The target is the bacterial PilT protein domain protein.

Target sequence: MGILVDANIYLAVILNEPEKIKIIEITQADDLISPAVLPFEIGNALSAMYKRNRLDKNQIIECYSIFQQIPIRLINVNVQTSLAIAADYGIYAYDAYYLEIAKRFKCSLMSLDNRMKEVASDLGIHLLEV

Starting minibinder sequence: DDDDILDALEALADEADEVIARLKEAMRDPDFPPLSPFFLLALRAIRSRAMSLLSSPDRGSPAGRREVRELRRDLRRYDRSFEAELRRYRRRRQ

In silico complex, binder last:
């Protein structure tokens, strides 16, 4: 069906990280799904890279521009259900939003975050390994 | 020395644009098989980085030259993957 994709996956491709090769190989013809907060996560990550002098002003604006061109189905989270997951596993709400959607839509999860992958596995969520 | 890296970066951006243009034309046909949704993003990321490096004082450094070589290798890999899909698609329509 669709693949639920963590913000760090989009960033890896945008920033030409080595993981981009495998990401493209394993996502053939898949529909991309992410929580509706994804644009804010991307913006926050790019801003942090600017503050750390990894990217300049023009670069962060351009990176966001190319991110906007990828077709992504943005899904509203069930915040109360997400908070229950976050409490049960001791993780932040932003991570739980991904897990809530993956469970509700029964879709596979792609993430580079080891803690999110551990919780997903415990919840019976299928992982696409990068 | 600096002129050769400028030429390489300009060529890389141009080649990325050419692959992007061919991909977008192929995608107008609804019968063309869908590729990874990250494919176009990756091509645009290569072009964007090449343009950014043109303005960088470090473009000619060993790290900058290595990055240009890596981006060109990746672009060639993507171009070959796209050509393989085009060839497969054309055979089906024969």
């Amino acid at each position: 069906m669709g693949i639920l994709v963590d913000a760090n996956i989009y960033l890896a491709v945008i920033l030409n990280e080595p993981e981009k090769i495998k990401i493209i190989e394993i996502t053939q013809a898949d529909d991309l799904i992410s929580p509706a907060v994804l644009p804010f996560e991307i913006g926050n990550a790019l801003s942090a890279m600017y503050k750390r002098n990894r990217l300049d002003k023009n670069q962060i604006i351009e990176c966001y521009s190319i991110f906007q061109q990828i077709p992504i189905r943005l899904i509203n989270v069930n915040v109360q259900t997400s908070l229950a997951i976050a409490a049960d596993y001791g993780i932040y709400a932003y991570d739980a939003y991904y897990l809530e959607i993956a469970k509700r839509f029964k879709c596979s999860l792609m993430s580079l975050d080891n803690r999110m992958k551990e919780v997903a596995s415990d919840l019976g969520i299928h992982l696409l390994e990068v | 020395d600096d002129d050769d890296i400028l030429d390489a970066l300009e060529a890389l951006a141009d080649e990325a644009d050419e692959v992007i243009a061919r991909l977008k034309e192929a995608m107008r046909d609804p019968d063309f098989p869908p590729l990874s949704p990250f494919f176009l993003l990756a091509l645009r990321a290569i072009r964007s980085r090449a343009m950014s490096l043109l303005s960088s004082p470090d473009r000619g450094s060993p790290a900058g030259r290595r990055e240009v070589r890596e981006l060109r290798r990746d672009l060639r890999r993507y171009d070959r993957s796209f050509e393989a899909e085009l060839r497969r698609y054309r055979r089906r329509r024969q």

All structures and effects reported here rest on a predictive model's assessment of the interface, not on measurement.

Trial 1 introduces p.Leu35Pro in a binder loop, where the leucine only grazes target Ala29. The variant is predicted to bind better and becomes the best design so far. Pro35 makes only slight contact with target Gln28 and Ala29. Binder Ser36 gains packing against target Gln28, while binder Pro34 and Leu41 lose theirs against target Ala29 and Ile70, respectively. Since the proline touches so little, it may help by restricting the shape of the loop.

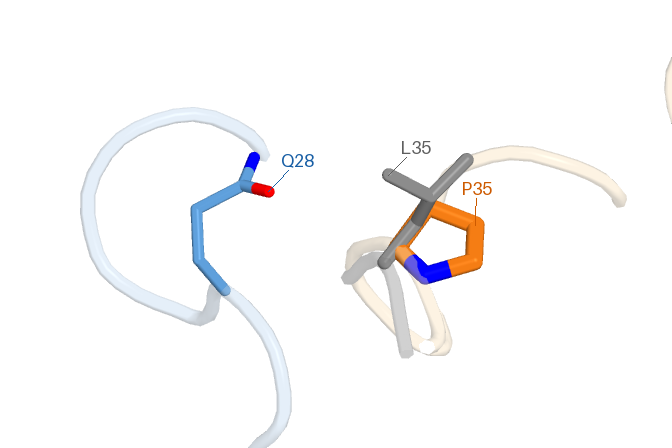
The p.Leu35Pro change beside target Gln28, with the old side chain in gray, the new one in orange and target residues in blue. Throughout, dashed lines are the polar contacts of just the one model drawn; the description keeps to bonds found in a majority of the models.

Trial 2 tests p.Ser48Ala in the binder's second helix, where the serine lightly touches target Glu62 and Ile66. The predicted effect is neutral, and Ser48 stays. The alanine rests against Glu62, and several contacts shift elsewhere. The serine hydroxyl appears to contribute little here.

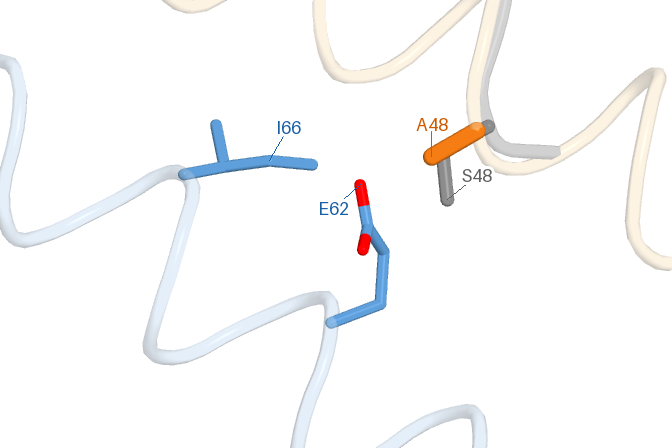
The p.Ser48Ala change with target Glu62 and Ile66.

Trial 3 makes p.Tyr78Asn in the third helix, replacing a ring that lies against target Ile21 and Ile24. The variant underperforms in silico and is dropped. Asn78 scarcely reaches Ile24, and among other shifts, the backbone hydrogen bond from binder Ala45 to target Asn16 disappears. A short polar side chain probably cannot cover the two isoleucines as the aromatic ring does.

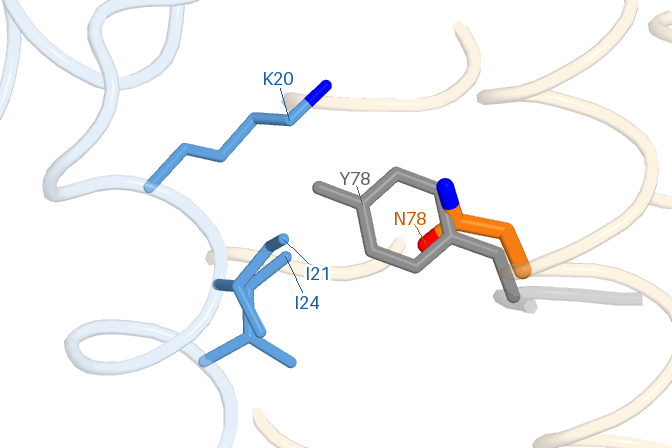
The p.Tyr78Asn change near target Lys20, Ile21 and Ile24.

Trial 4 places p.Phe38His at the start of the second helix. The phenylalanine sits among target Ile9, Tyr10, Val13, Ile23, Thr27, Leu32 and Ile70. The predicted effect is strongly negative, and Phe38 is retained. The variant cannot be placed reliably on the target, so its contacts are unknown. Histidine is smaller and more polar, which likely suits this largely hydrophobic pocket poorly.

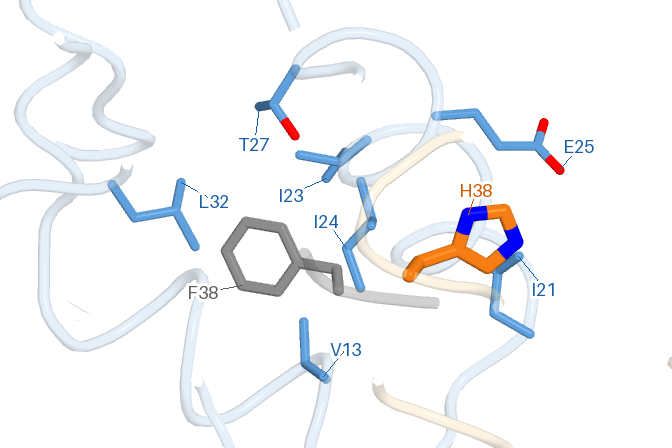
The p.Phe38His change with target residues including Val13, Ile23, Thr27 and Leu32.

Trial 5 examines p.Ala45Val in the second helix. The alanine contacts target Ile14, and its backbone hydrogen-bonds to target Asn16. The modelled interface deteriorates, and the change is not kept. Val45 touches target Ile14, Asn16 and Ile66, but the hydrogen bond is gone, and binder Phe38, Leu71 and Asp74 lose packing against target Ile70, Asn16 and Lys20, respectively. The branched side chain may keep the helix from seating closely.

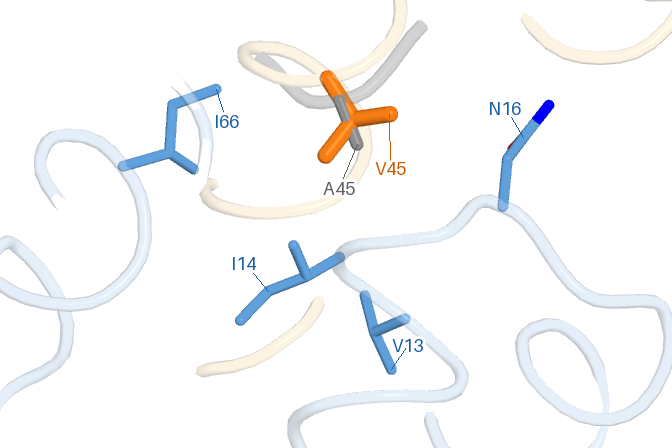
The p.Ala45Val change with target Val13, Ile14, Asn16 and Ile66.

Trial 6 introduces p.Pro37Ser in the loop just before the second helix, where the proline leans on target Leu32. The variant is predicted to bind much worse and is discarded. Ser37 still meets Leu32, so the contacts do not explain the result. One possibility is that the rigid proline ring helps position the neighboring binder Phe38.

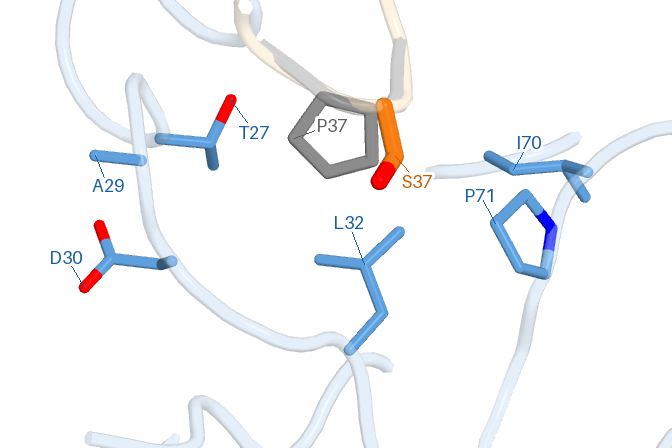
The p.Pro37Ser change with target residues including Thr27, Leu32 and Pro71.

Trial 7 tests p.Phe38Asp, replacing the ring enclosed by target Val13, Ile23, Leu32 and their neighbors. The change is computed to be highly unfavorable and is not adopted. No dependable model of the complex emerges. Aspartate would leave much of the pocket empty and bury a charge among nonpolar side chains, both probably costly.

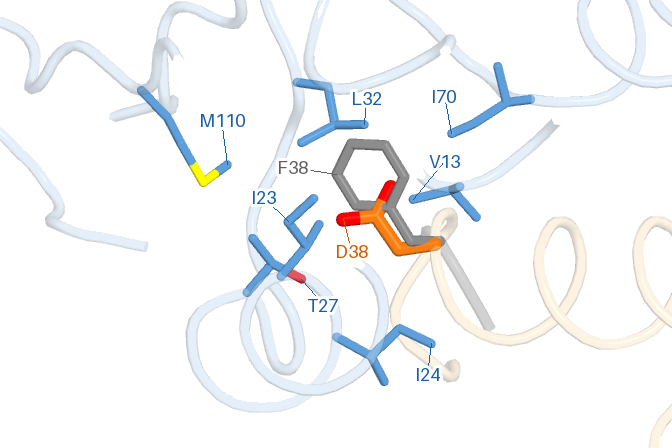
The p.Phe38Asp variant laid onto the earlier design's pose, with target residues including Val13, Ile23, Leu32 and Ile70.

Trial 8 makes p.Ala45Leu, at the alanine that touches target Ile14 and bonds through its backbone to target Asn16. The variant underperforms by a wide margin in silico, so Ala45 remains. Leu45 contacts target Ile14 and Ile66 but lacks the backbone hydrogen bond. The bond between binder Ser52 and target Gln59 also goes, although binder Pro34 gains a backbone bond to target Ala29. As with valine, extra bulk seems to disturb the fit of the helix.

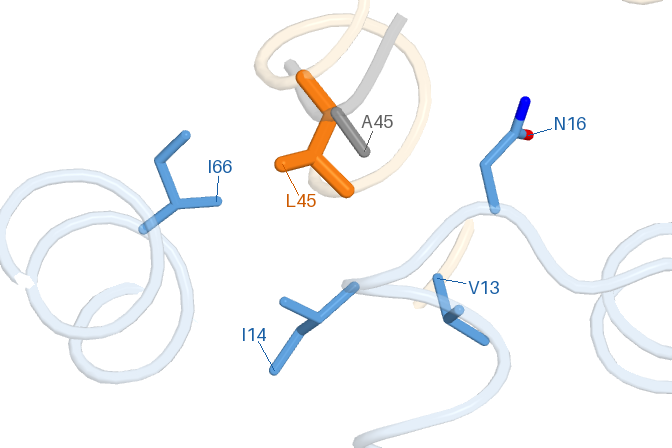
The p.Ala45Leu change near target Val13, Ile14, Asn16 and Ile66.

Trial 9 applies p.Pro37Asn to the loop proline resting on target Leu32. The predicted effect is negative, and the proline is kept. Asn37 contacts target Leu32 and Pro71 and hydrogen-bonds to the backbone of target Asp30, while target Ile70 trades its contact with binder Phe38 for one with Leu41. The added interactions may partly offset the loss of proline's rigidity, which would account for a milder penalty than with serine.

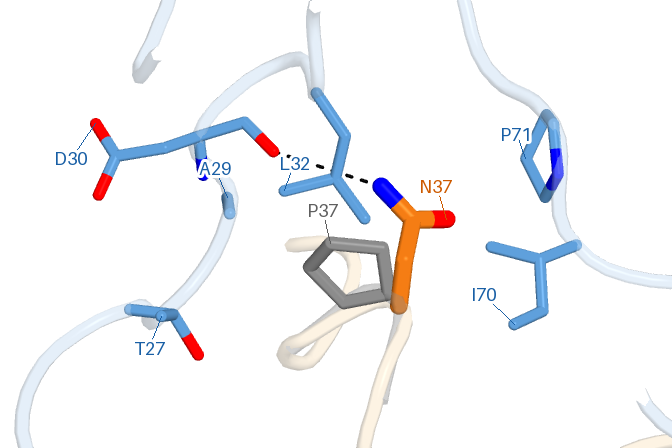
The p.Pro37Asn change with target residues including Asp30, Leu32 and Pro71.

Trial 10 introduces p.Ser52Asn farther along the second helix, where the serine hydrogen-bonds to target Gln59. Predicted binding is essentially unchanged, and the best design so far stands. Asn52 preserves the bond and adds packing against Gln59. Either small polar residue apparently serves this partner.

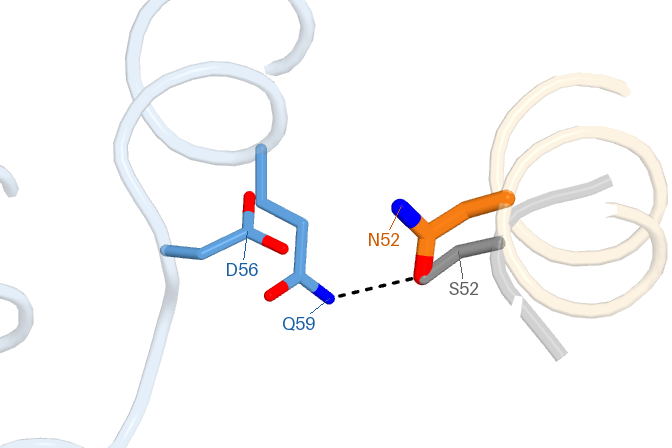
The p.Ser52Asn change with target Asp56 and Gln59.

Trial 11 tests p.Phe38Tyr, adding a hydroxyl to the ring that contacts target Ile9, Tyr10, Val13 and the rest of the pocket. The modelled interface deteriorates sharply, and the change is dropped. The binder's placement is too uncertain for contacts to be assigned. Together with histidine and aspartate, this result suggests that the pocket tolerates polar groups poorly, and it may also lack room for the hydroxyl.

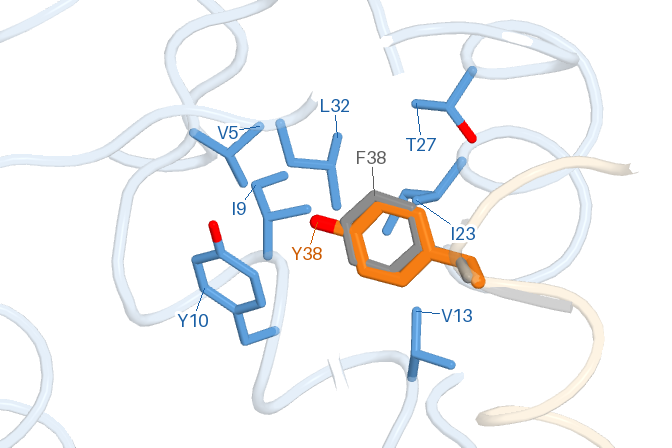
The p.Phe38Tyr change with target residues including Val5, Ile9, Tyr10 and Leu32.

Trial 12 places p.Ala42Ile in the second helix, where the alanine just brushes target Val13, Asn16 and Ile24. The variant is predicted to bind far worse and is set aside. Ile42 presses against target Val13, Lys20 and Ile24. However, binder Ala45 loses its hydrogen bond to Asn16, and binder Phe38 and Arg77 lose packing against target Ile70 and Ile21, respectively. The larger side chain probably acts as a wedge, gaining local contact at the expense of the surrounding fit.

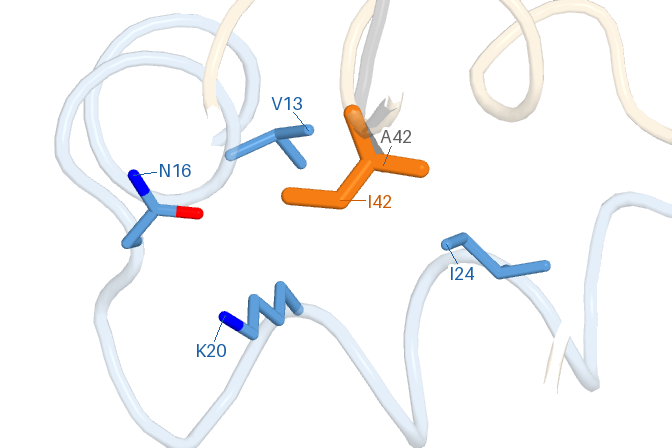
The p.Ala42Ile change with target Val13, Asn16, Lys20 and Ile24.

Trial 13 makes p.Ala45Pro, replacing the alanine that lies against target Ile14 and shares a backbone hydrogen bond with target Asn16. The predicted effect is severely negative, and alanine stays. The prediction yields no trustworthy binding arrangement. Proline adds bulk and lacks the amide hydrogen needed within a helix, so it likely distorts a segment that approaches the target closely.

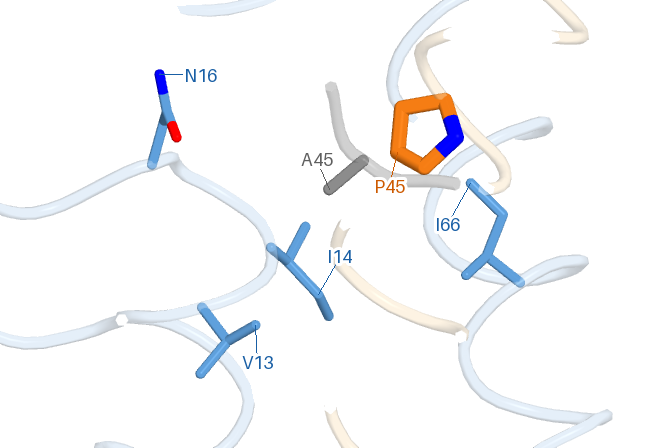
The p.Ala45Pro change beside target Val13, Ile14, Asn16 and Ile66.

Trial 14 examines p.Ala42Thr, at the alanine in marginal contact with target Val13, Asn16 and Ile24. The change is computed to be unfavorable and is not carried forward. Thr42 sits against Ile24, while binder Arg77 again loses its packing with target Ile21. Threonine is smaller than isoleucine and costs less, consistent with limited space at this position.

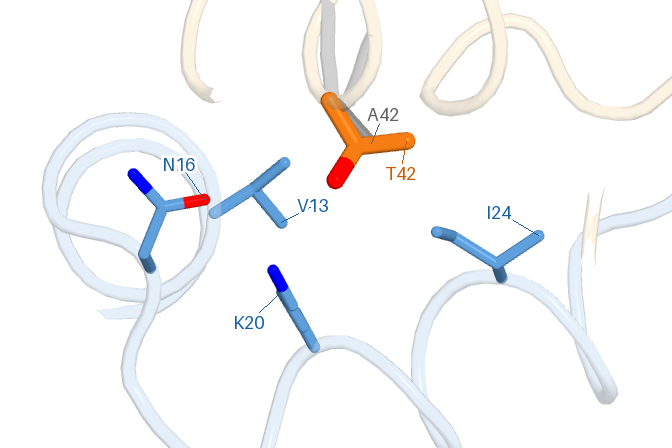
The p.Ala42Thr change near target Val13, Asn16, Lys20 and Ile24.

Trial 15 introduces p.Leu41Ala in the second helix, shortening a side chain that contacts target Val13, Ile14 and Ile66. The variant outperforms in silico and becomes the best design so far, now carrying p.Leu35Pro/p.Leu41Ala. Ala41 meets target Ile70 instead. Binder Pro37 gains packing against target Thr27 and Pro71, and binder Leu40 against target Gln69, although binder Arg44 loses its hydrogen bond to Gln69. Removing bulk may let the helix and preceding loop settle more snugly, outweighing the hydrophobic contacts given up.

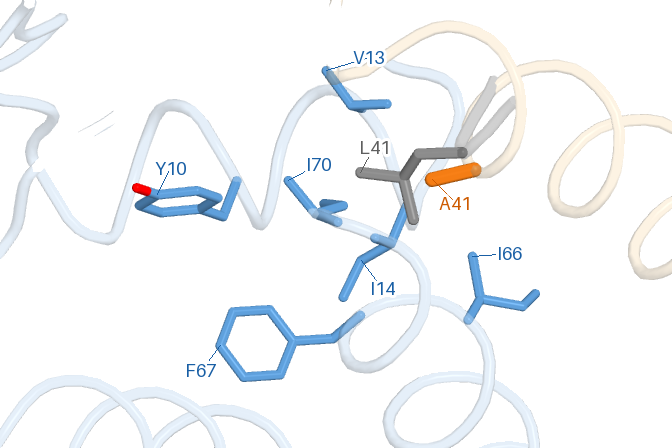
The p.Leu41Ala change with target residues including Val13, Ile14, Ile66 and Ile70.

Trial 16 tests p.Pro34Arg in the loop, where the proline makes only glancing contact with target Ala29. The variant performs about equally in silico, so Pro34 is retained. Arg34 lies against Ala29, hydrogen-bonds to its backbone and forms a salt bridge with target Asp31. The contacts alone do not explain the lack of gain, but the cost of ordering and desolvating a long charged side chain may cancel their benefit.

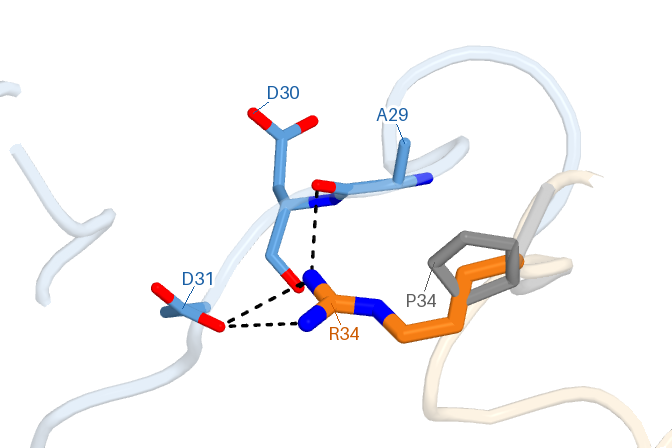
The p.Pro34Arg change with target Ala29, Asp30 and Asp31.

Trial 17 makes p.Lys24Gln in the binder's first helix, where the lysine has no persistent contact with the target. The change is computed to be neutral and is not kept. The glutamine likewise finds no steady partner, presumably because this position lies outside the interface.

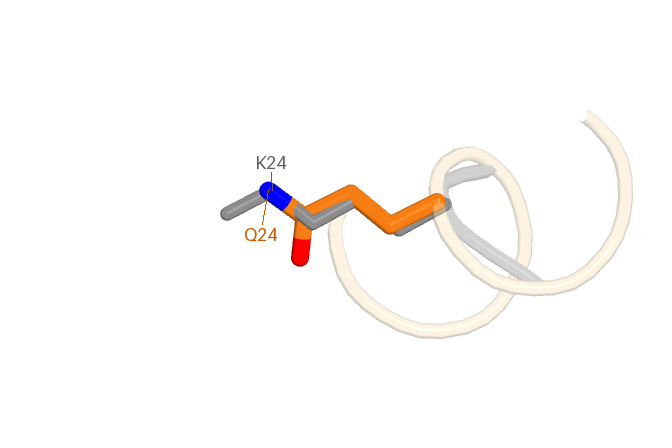
The p.Lys24Gln change, with no target residue close enough to be drawn.

The best design overall is p.Leu35Pro/p.Leu41Ala, from trial 15. It is predicted to bind far better than the starting design, and its interface is modelled with confidence.

Final minibinder sequence: DDDDILDALEALADEADEVIARLKEAMRDPDFPPPSPFFLAALRAIRSRAMSLLSSPDRGSPAGRREVRELRRDLRRYDRSFEAELRRYRRRRQ

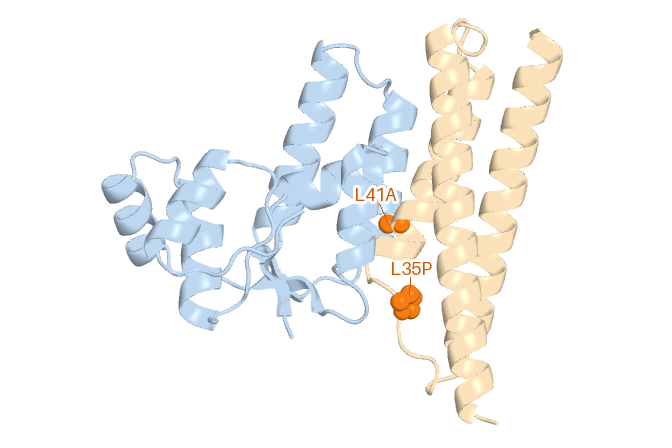
The whole final complex, with the target in pale blue, the binder in pale orange and the side chains that differ from the start as orange spheres.

Against this target, the predictions favor a binder anchored by Phe38 in the pocket formed by target Ile9, Tyr10, Val13, Ile23, Thr27, Leu32 and Ile70. In the loop leading to that anchor, they favor proline at binder positions 35 and 37, probably for rigidity, with the intervening Ser36 hydrogen-bonded to target Thr27. Along the second helix, alanine is preferred over every alternative tested at positions 41, 42 and 45. This flat face lies against target Ile70, Ile24 and Ile14 and appears to permit the backbone hydrogen bond from binder Ala45 to target Asn16. On the third helix, the large ring of Tyr78 is favored for covering target Ile21 and Ile24.

Polar contacts surround this core in the final model. Binder Arg44, Asp74 and Arg77 form salt bridges with target Glu62, Lys20 and Glu25, respectively, though no trial tests their importance, and either serine or asparagine at binder position 52 pairs with target Gln59. The changes tried at binder positions 24, 34 and 48 make little predicted difference. The predictions argue against polar or charged groups at position 38, even tyrosine's hydroxyl, and against replacing Pro37, shortening Tyr78 to a small polar residue, putting proline at position 45 or adding bulk to the alanine face.